Mutating a minibinder against a HEPN domain-containing protein

The binder covered a mostly helical surface of its target, a HEPN domain-containing protein, where tyrosines and aliphatic side chains lay among polar groups and adjoining loops. Nothing was tested experimentally: all structures and effects on binding were a model's predictions.

Target sequence: MIMKIKPDYQKSKALIEMAKVTFERLNKTEIYKYPTNTLTDYYDILHKLMESLALVNGVKTKGEGAHQELIDYICKTYSFSESIRIFLQEMRDYRNRTSYEGFMVNQDYIKSNLNQIKSIIADLGKLLNVRIF

Starting binder, 70 residues: NDLADFIYKVALAPLELAAKRLRAAIDAGEGPSEQTKLDLGTLADMFEHMTPEQQRQVARRARELARELQ

Folding the sequences together gives this model.
């Protein structure tokens, strides 16, 4: 459910700082050795940056499907392509499956998609005017 | 003021997007979209949290974009 709220700039800023910490750790890790953890960590960065953008617009998603709705909201609001929207929804689905079904990704998924993941992180950072990404 | 600086920085992209959407609406012979109206409301809220100096910079950029729409 998408809800209109009073913009929460302090929480938005805090989410960006948390995403930076995870991003810096990933740059110092063996990202291919534990690909399921790598997927989870990159998705968590993406989710925090998207939630940060929603919060400055006074938007919150809540309840069942909140992650799906957040992706759709951000991609519509900032005119991300349909291919990027589908890719983000795929990452969300895989990350959910790792949590509930014991689903595992292999390193080939990470190798094939790392450049796109980093590109989207950089694009979200640019919208938030944050350089570190 | 750390929070004001943050708000100023994040306002830049919505400002550019609002201008782009307004250009598209003018080119189509239409009024502002509902998304454009929401974006302007968001910008107004952000503006209230900026320092006077930051407000002047945003207003300057908004006037530049408005001239480009004419």
């Amino acid at each position: 459910m998408i809800m209109k709220i009073k913009p929460d700039y302090q929480k938005s800023k805090a989410l960006i700082e948390m995403a930076k910490v995870t991003f810096e750790r990933l740059n110092k890790t063996e990202i291919y050795k534990y690909p399921t953890n790598t997927l989870t960590d990159y998705y968590d960065i993406l989710h925090k940056l998207m939630e940060s953008l929603a919060l400055v617009n006074g938007v919150k998603t809540k309840g069942e499907g909140a992650h799906q709705e957040l992706i759709d909201y951000i991609c519509k609001t900032y005119s991300f392509s349909e291919s990027i929207r589908i890719f983000l929804q795929e990452m969300r689905d895989y990350r959910n499956r790792t949590s509930y079904e014991g689903f595992m990704v292999n390193q080939d998924y990470i190798k094939s998609n790392l450049n796109q993941i980093k590109s989207i992180i950089a694009d979200l950072g640019k919208l938030l005017n944050v350089r570190i990404f | 003021n750390d929070l004001a600086d943050f708000i100023y920085k994040v306002a830049l992209a919505p400002l550019e997007l609002a201008a782009k959407r307004l250009r598209a609406a003018i080119d189509a012979g239409e009024g502002p979209s509902e998304q454009t109206k929401l974006d302007l409301g968001t910008l107004a809220d952000m503006f209230e949290h900026m320092t006077p100096e930051q407000q002047r910079q945003v207003a300057r950029r908004a006037r530049e974009l408005a001239r480009e729409l004419q």

The binder's first helix ran from target Tyr9, Lys13 and Ile16 past Val56 to Thr77 and Tyr78. Its second helix met target Pro7, Tyr9, Val56 and Asn57. Each variant was made from, and compared with, the best design so far, called the working design.

The first variant, Pro14Arg, replaced a first-helix proline that had no lasting target contact. It was predicted to bind much more tightly and became the working design. Arg14 hydrogen-bonded to target Asn57 and Tyr78, while binder Gln35 gained packing and Phe6 and Ala13 lost some. The new bonds probably helped, as may removing a proline from a helix.

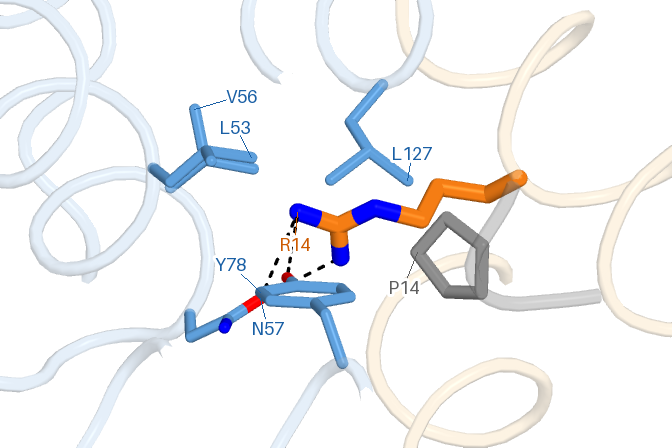
Pro14Arg, with the old side chain gray, the new one orange and target residues, including Asn57 and Tyr78, blue. Each close-up shows one of several predicted models, with close polar atoms joined by dashes; the text goes by what most predictions agree on, which may be fewer bonds.

Phe6Asn/Ala13Tyr/Met46Ile changed three packing residues: Phe6 lay against target Ser12, Lys13 and Ile16, Ala13 against Asn129, and Met46 against Tyr9. The predicted effect was strongly negative. The binder could not be placed reliably; loss of the phenyl ring was a plausible cause, though not an isolated one.

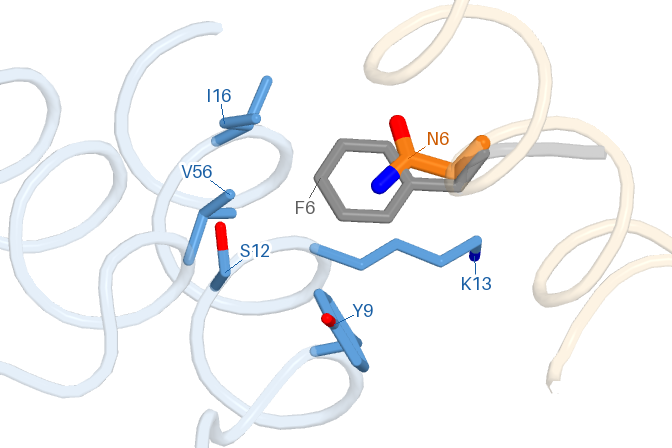
Phe6Asn, overlaid on the earlier pose, with target Ser12, Lys13 and Ile16.

Asp2Ile replaced an acid at the start of the first helix that grazed target Lys13. This variant was expected to be a weaker binder. Ile2 packed against the lysine, but perhaps could not make up for the lost charge attraction.

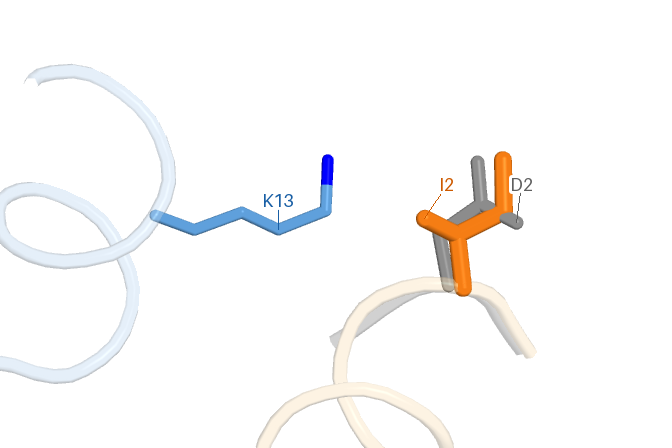
Asp2Ile beside target Lys13.

Arg14His/Thr42Glu altered the arginine bonded to target Asn57 and Tyr78, and a second-helix threonine that brushed Tyr9 and Asn57. Predicted binding was about the same, and neither mutation was kept. His14 packed and hydrogen-bonded with Tyr78, and Glu42 rested on Asn57, suggesting that another polar residue could stand in for arginine.

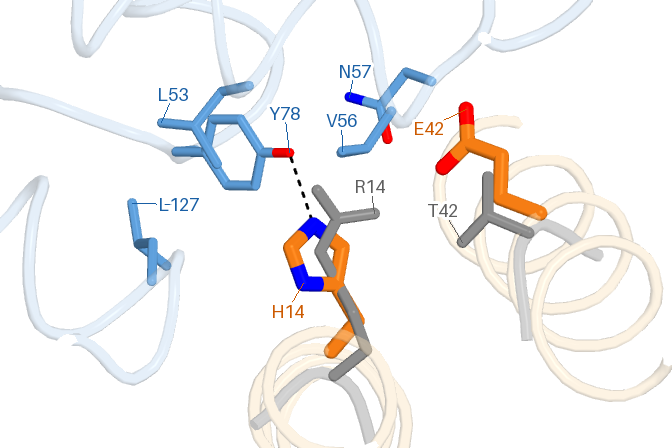
Arg14His/Thr42Glu with target Val56, Asn57 and Tyr78.

Asp2Glu/Arg21Tyr changed opposite ends of the first helix, where Asp2 lightly touched target Lys13 and Arg21 skimmed Thr77 and Tyr78. The modelled interface deteriorated. Glu2 formed a salt bridge with Lys13 but approached target Glu17, and Tyr21 only grazed Tyr78. Repulsion between the acids or loss of the arginine may have outweighed the bridge.

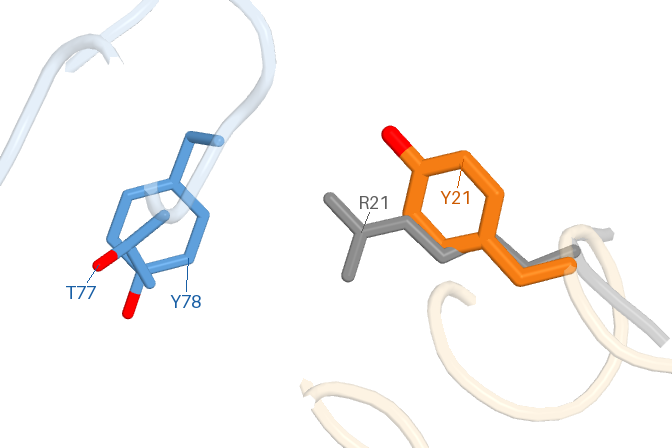
Arg21Tyr near target Thr77 and Tyr78.

In Arg14Gln/Lys20Tyr, the partner of target Asn57 and Tyr78 was exchanged along with a first-helix lysine outside the interface. The predicted effect was neutral, so the working design stood. Gln14 still hydrogen-bonded to Tyr78, and Tyr20 found no partner. The bond to Asn57 appeared dispensable.

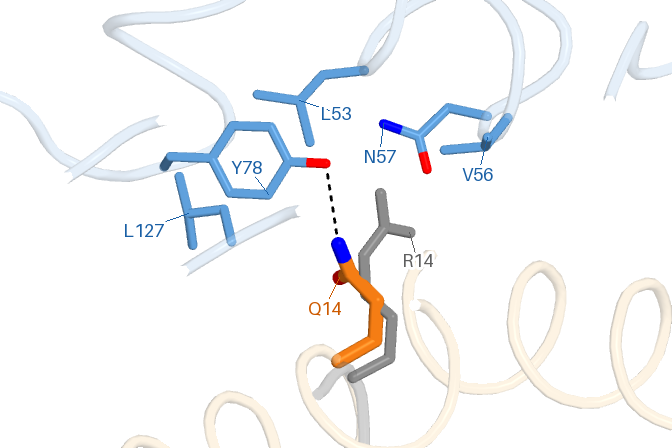
Arg14Gln with target Asn57 and Tyr78.

Lys37Phe/Thr42Phe put two rings on the second helix, where Lys37 had no persistent contact and Thr42 just reached target Tyr9 and Asn57. The variant was expected to be a stronger binder, and both mutations were carried forward. Phe42 packed against Asn57, Phe37 stayed off the target, and binder Gln35 lost its packing on Thr77. Fuller packing at position 42 was a likely explanation, but neither mutation was tried alone.

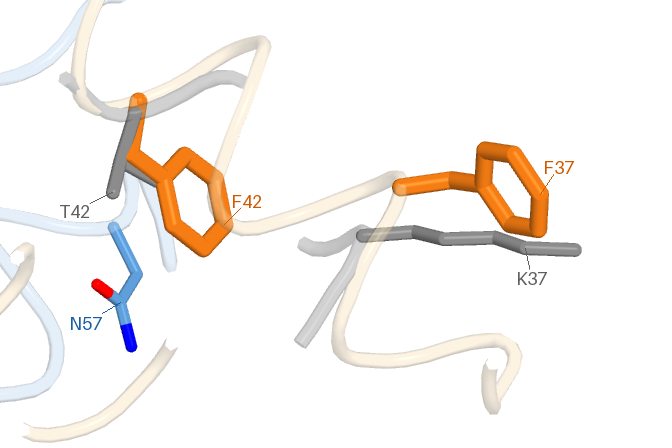
Lys37Phe/Thr42Phe with target Asn57.

Phe6Gln substituted an amide for the ring lying on target Ser12, Lys13 and Ile16. It was predicted to bind far more weakly, and no dependable pose emerged. This single change showed the importance of Phe6, which probably covered Ile16 and the aliphatic stem of Lys13 as a polar side chain could not.

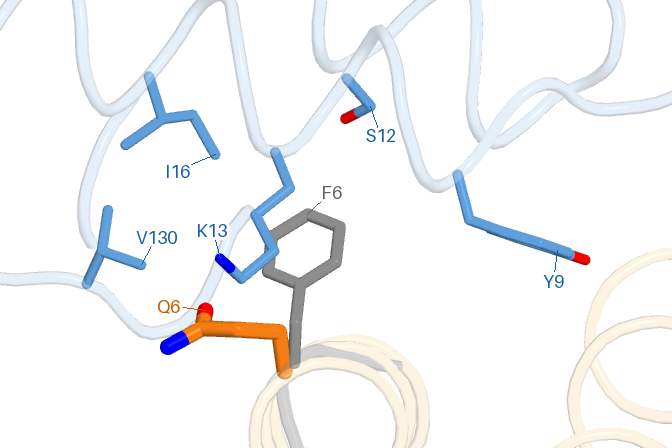
Phe6Gln, overlaid on the earlier pose, with target Ser12, Lys13 and Ile16.

Leu3Thr/Leu12Tyr/Arg21Glu came next. Leu3 had packed against target Tyr9 and Gln10, Leu12 had brushed Asn129, and Arg21 had hydrogen-bonded to the Thr77 backbone. The modelled interface deteriorated sharply. Thr3 held only Gln10, Tyr12 remained marginal and Glu21 lost contact, although binder Phe6 gained packing on Tyr9. Both the shorter residue at position 3 and the missing donor at 21 could have contributed.

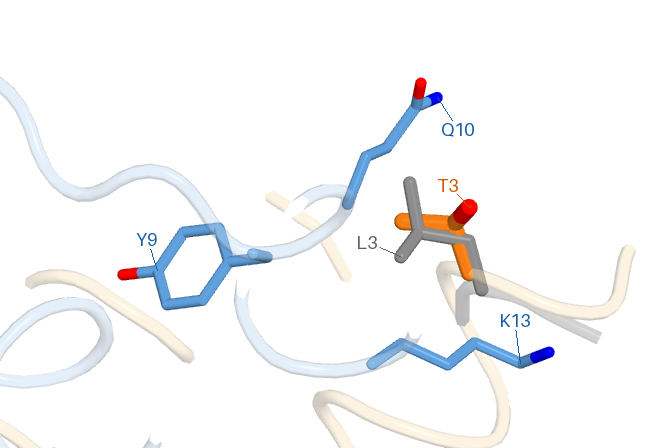
Leu3Thr with target Tyr9, Gln10 and Lys13.

Ile7Val trimmed a first-helix side chain resting on target Tyr9. Predicted binding hardly changed, and the variant was set aside. Valine still reached the ring, and binder Met46 gained a backbone hydrogen bond to Tyr9, so isoleucine's extra carbon seemed unnecessary.

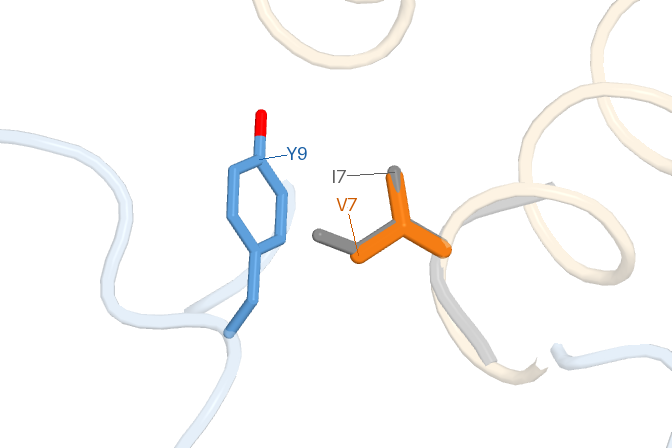
Ile7Val beside target Tyr9.

Leu3Asp/Ser33Gly changed the leucine against target Tyr9 and Gln10, plus a loop serine off the interface. The result was expected to be a much weaker binder and had no trustworthy placement. A charge probably suited this packing site poorly, though glycine might also have loosened the loop.

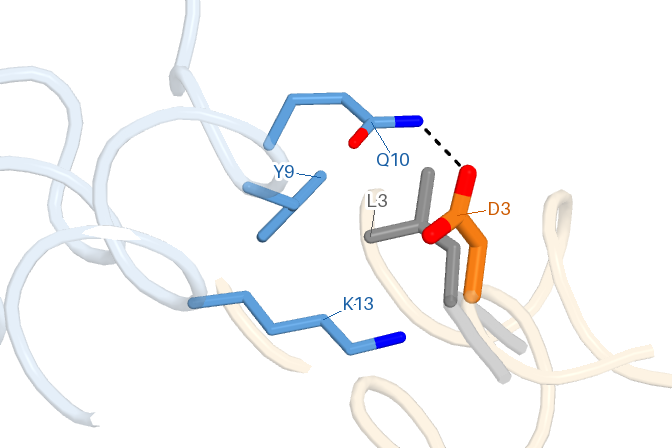
Leu3Asp with target Tyr9, Gln10 and Lys13.

Phe6Leu/Arg14Glu replaced the ring on target Ser12, Lys13 and Ile16 together with the arginine engaging Asn57 and Tyr78. The predicted effect was large and negative. With the pose uncertain, no contacts could be read. Leucine may have been too small, or glutamate a poor substitute for a hydrogen-bond donor.

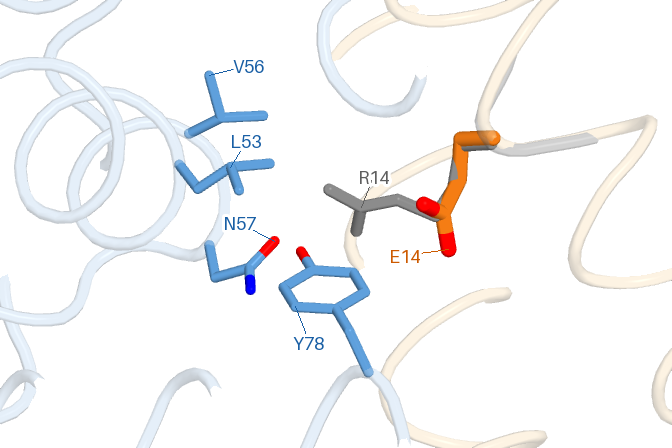
Arg14Glu, overlaid on the earlier pose, with target Asn57 and Tyr78.

Lys9Ile/Arg14Met exchanged that same arginine and a first-helix lysine that met target Asn129 through packing and a backbone hydrogen bond. The variant was predicted to bind much more weakly. Ile9 preserved both interactions, whereas Met14 lost Tyr78 and scarcely reached Asn57; binder Val10 also came off target Leu128. This pointed to lost polar bonding at position 14, without clearing Ile9.

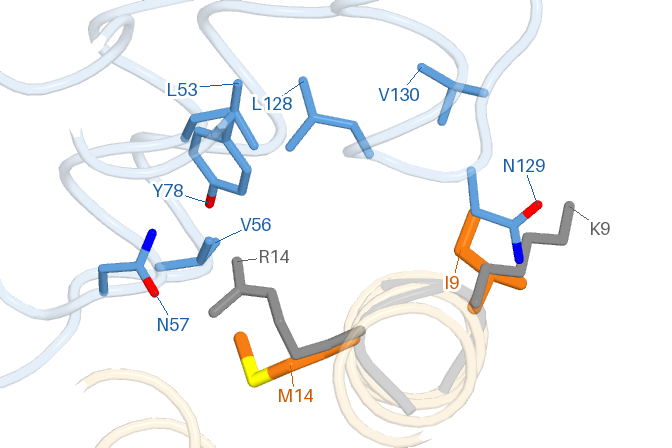
Lys9Ile/Arg14Met with target Asn57, Tyr78, Leu128 and Asn129.

Gln35Arg/Met46Leu altered the second helix, where Gln35 skimmed target Thr77 and Met46 spanned Tyr9 and Val56. The modelled interface deteriorated greatly. Arg35 packed against target Lys76 and Thr77 and bonded to their backbone, but Leu46 kept only Tyr9, and binder Val10 also lost Val56. New bonds at the edge apparently could not compensate for uncovering that central valine.

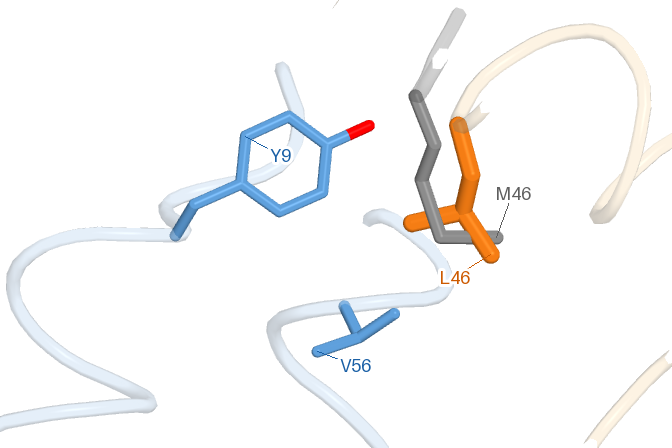
Met46Leu with target Tyr9 and Val56.

Ile7Val/Lys9Arg/Ala18Val changed the first helix: Ile7 lay on target Tyr9, Lys9 engaged Asn129, and Ala18 had no regular partner. The predicted effect was positive, making this the working design. Val7 retained Tyr9, and Arg9 added a hydrogen bond to the Asn129 backbone. Binder Arg21 gained a bond to target Ser79, and Met46 a backbone bond to Tyr9. Since Ile7Val alone had been neutral, the gain probably involved the other mutations or the combination.

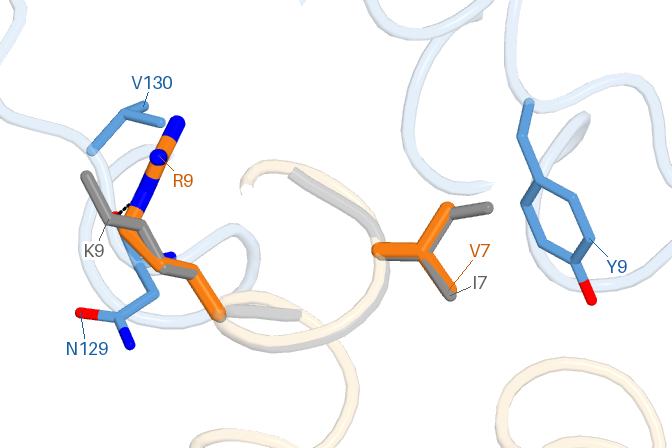
Ile7Val/Lys9Arg with target Tyr9, Asn129 and Val130.

Arg9Lys/Gly41Glu restored the lysine beside target Asn129 and replaced a second-helix glycine that lacked steady contact. The variant was predicted to bind about as tightly and was not adopted. The extra bond to Asn129 disappeared, while binder Asp45 gained one to target Tyr9. Either arginine's bond mattered little or the other changes offset its loss.

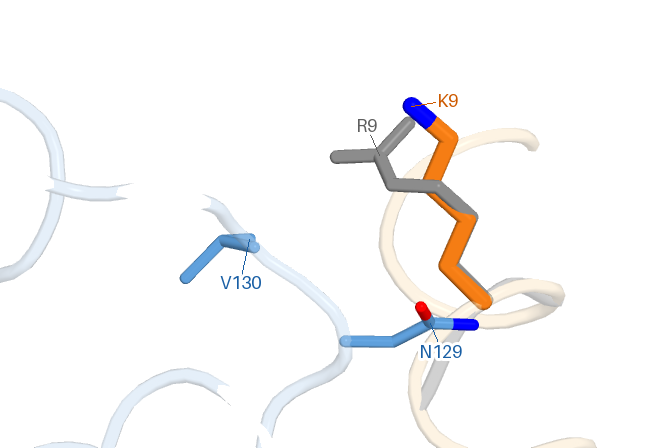
Arg9Lys with target Asn129 and Val130.

The best design overall carried Ile7Val/Lys9Arg/Pro14Arg/Ala18Val/Lys37Phe/Thr42Phe. It was predicted to bind far more tightly than the start, with a confidently modelled interface.

Final sequence: NDLADFVYRVALARLELVAKRLRAAIDAGEGPSEQTFLDLGFLADMFEHMTPEQQRQVARRARELARELQ

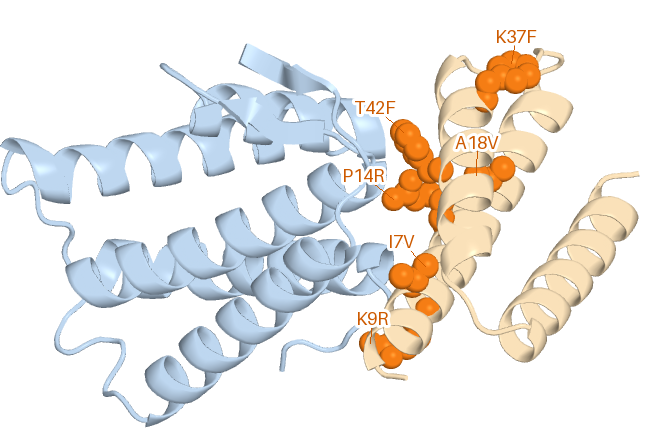
The final complex, with the target pale blue, the binder pale orange and side chains that differ from the start as orange spheres.

The predictions favored a nonpolar binder face: Phe6 over target Lys13 and Ile16, Leu3 and either valine or isoleucine at position 7 against Tyr9, and Val10 and Met46 covering Val56. At binder position 14 they favored a side chain able to hydrogen-bond to target Tyr78, with arginine the clearest gain and histidine or glutamine tolerated alongside other mutations. Phe42 on target Asn57, arginine or lysine at position 9 by Asn129, and Arg21 by Thr77 and Ser79 completed the interface, though their separate contributions were unresolved.

The predictions argued against glutamine at binder position 6 and isoleucine at 2. Less directly, through combined mutations, they disfavored other replacements of Phe6, small polar residues at 3, methionine or glutamate at 14, branched residues at 46, and giving up Arg21.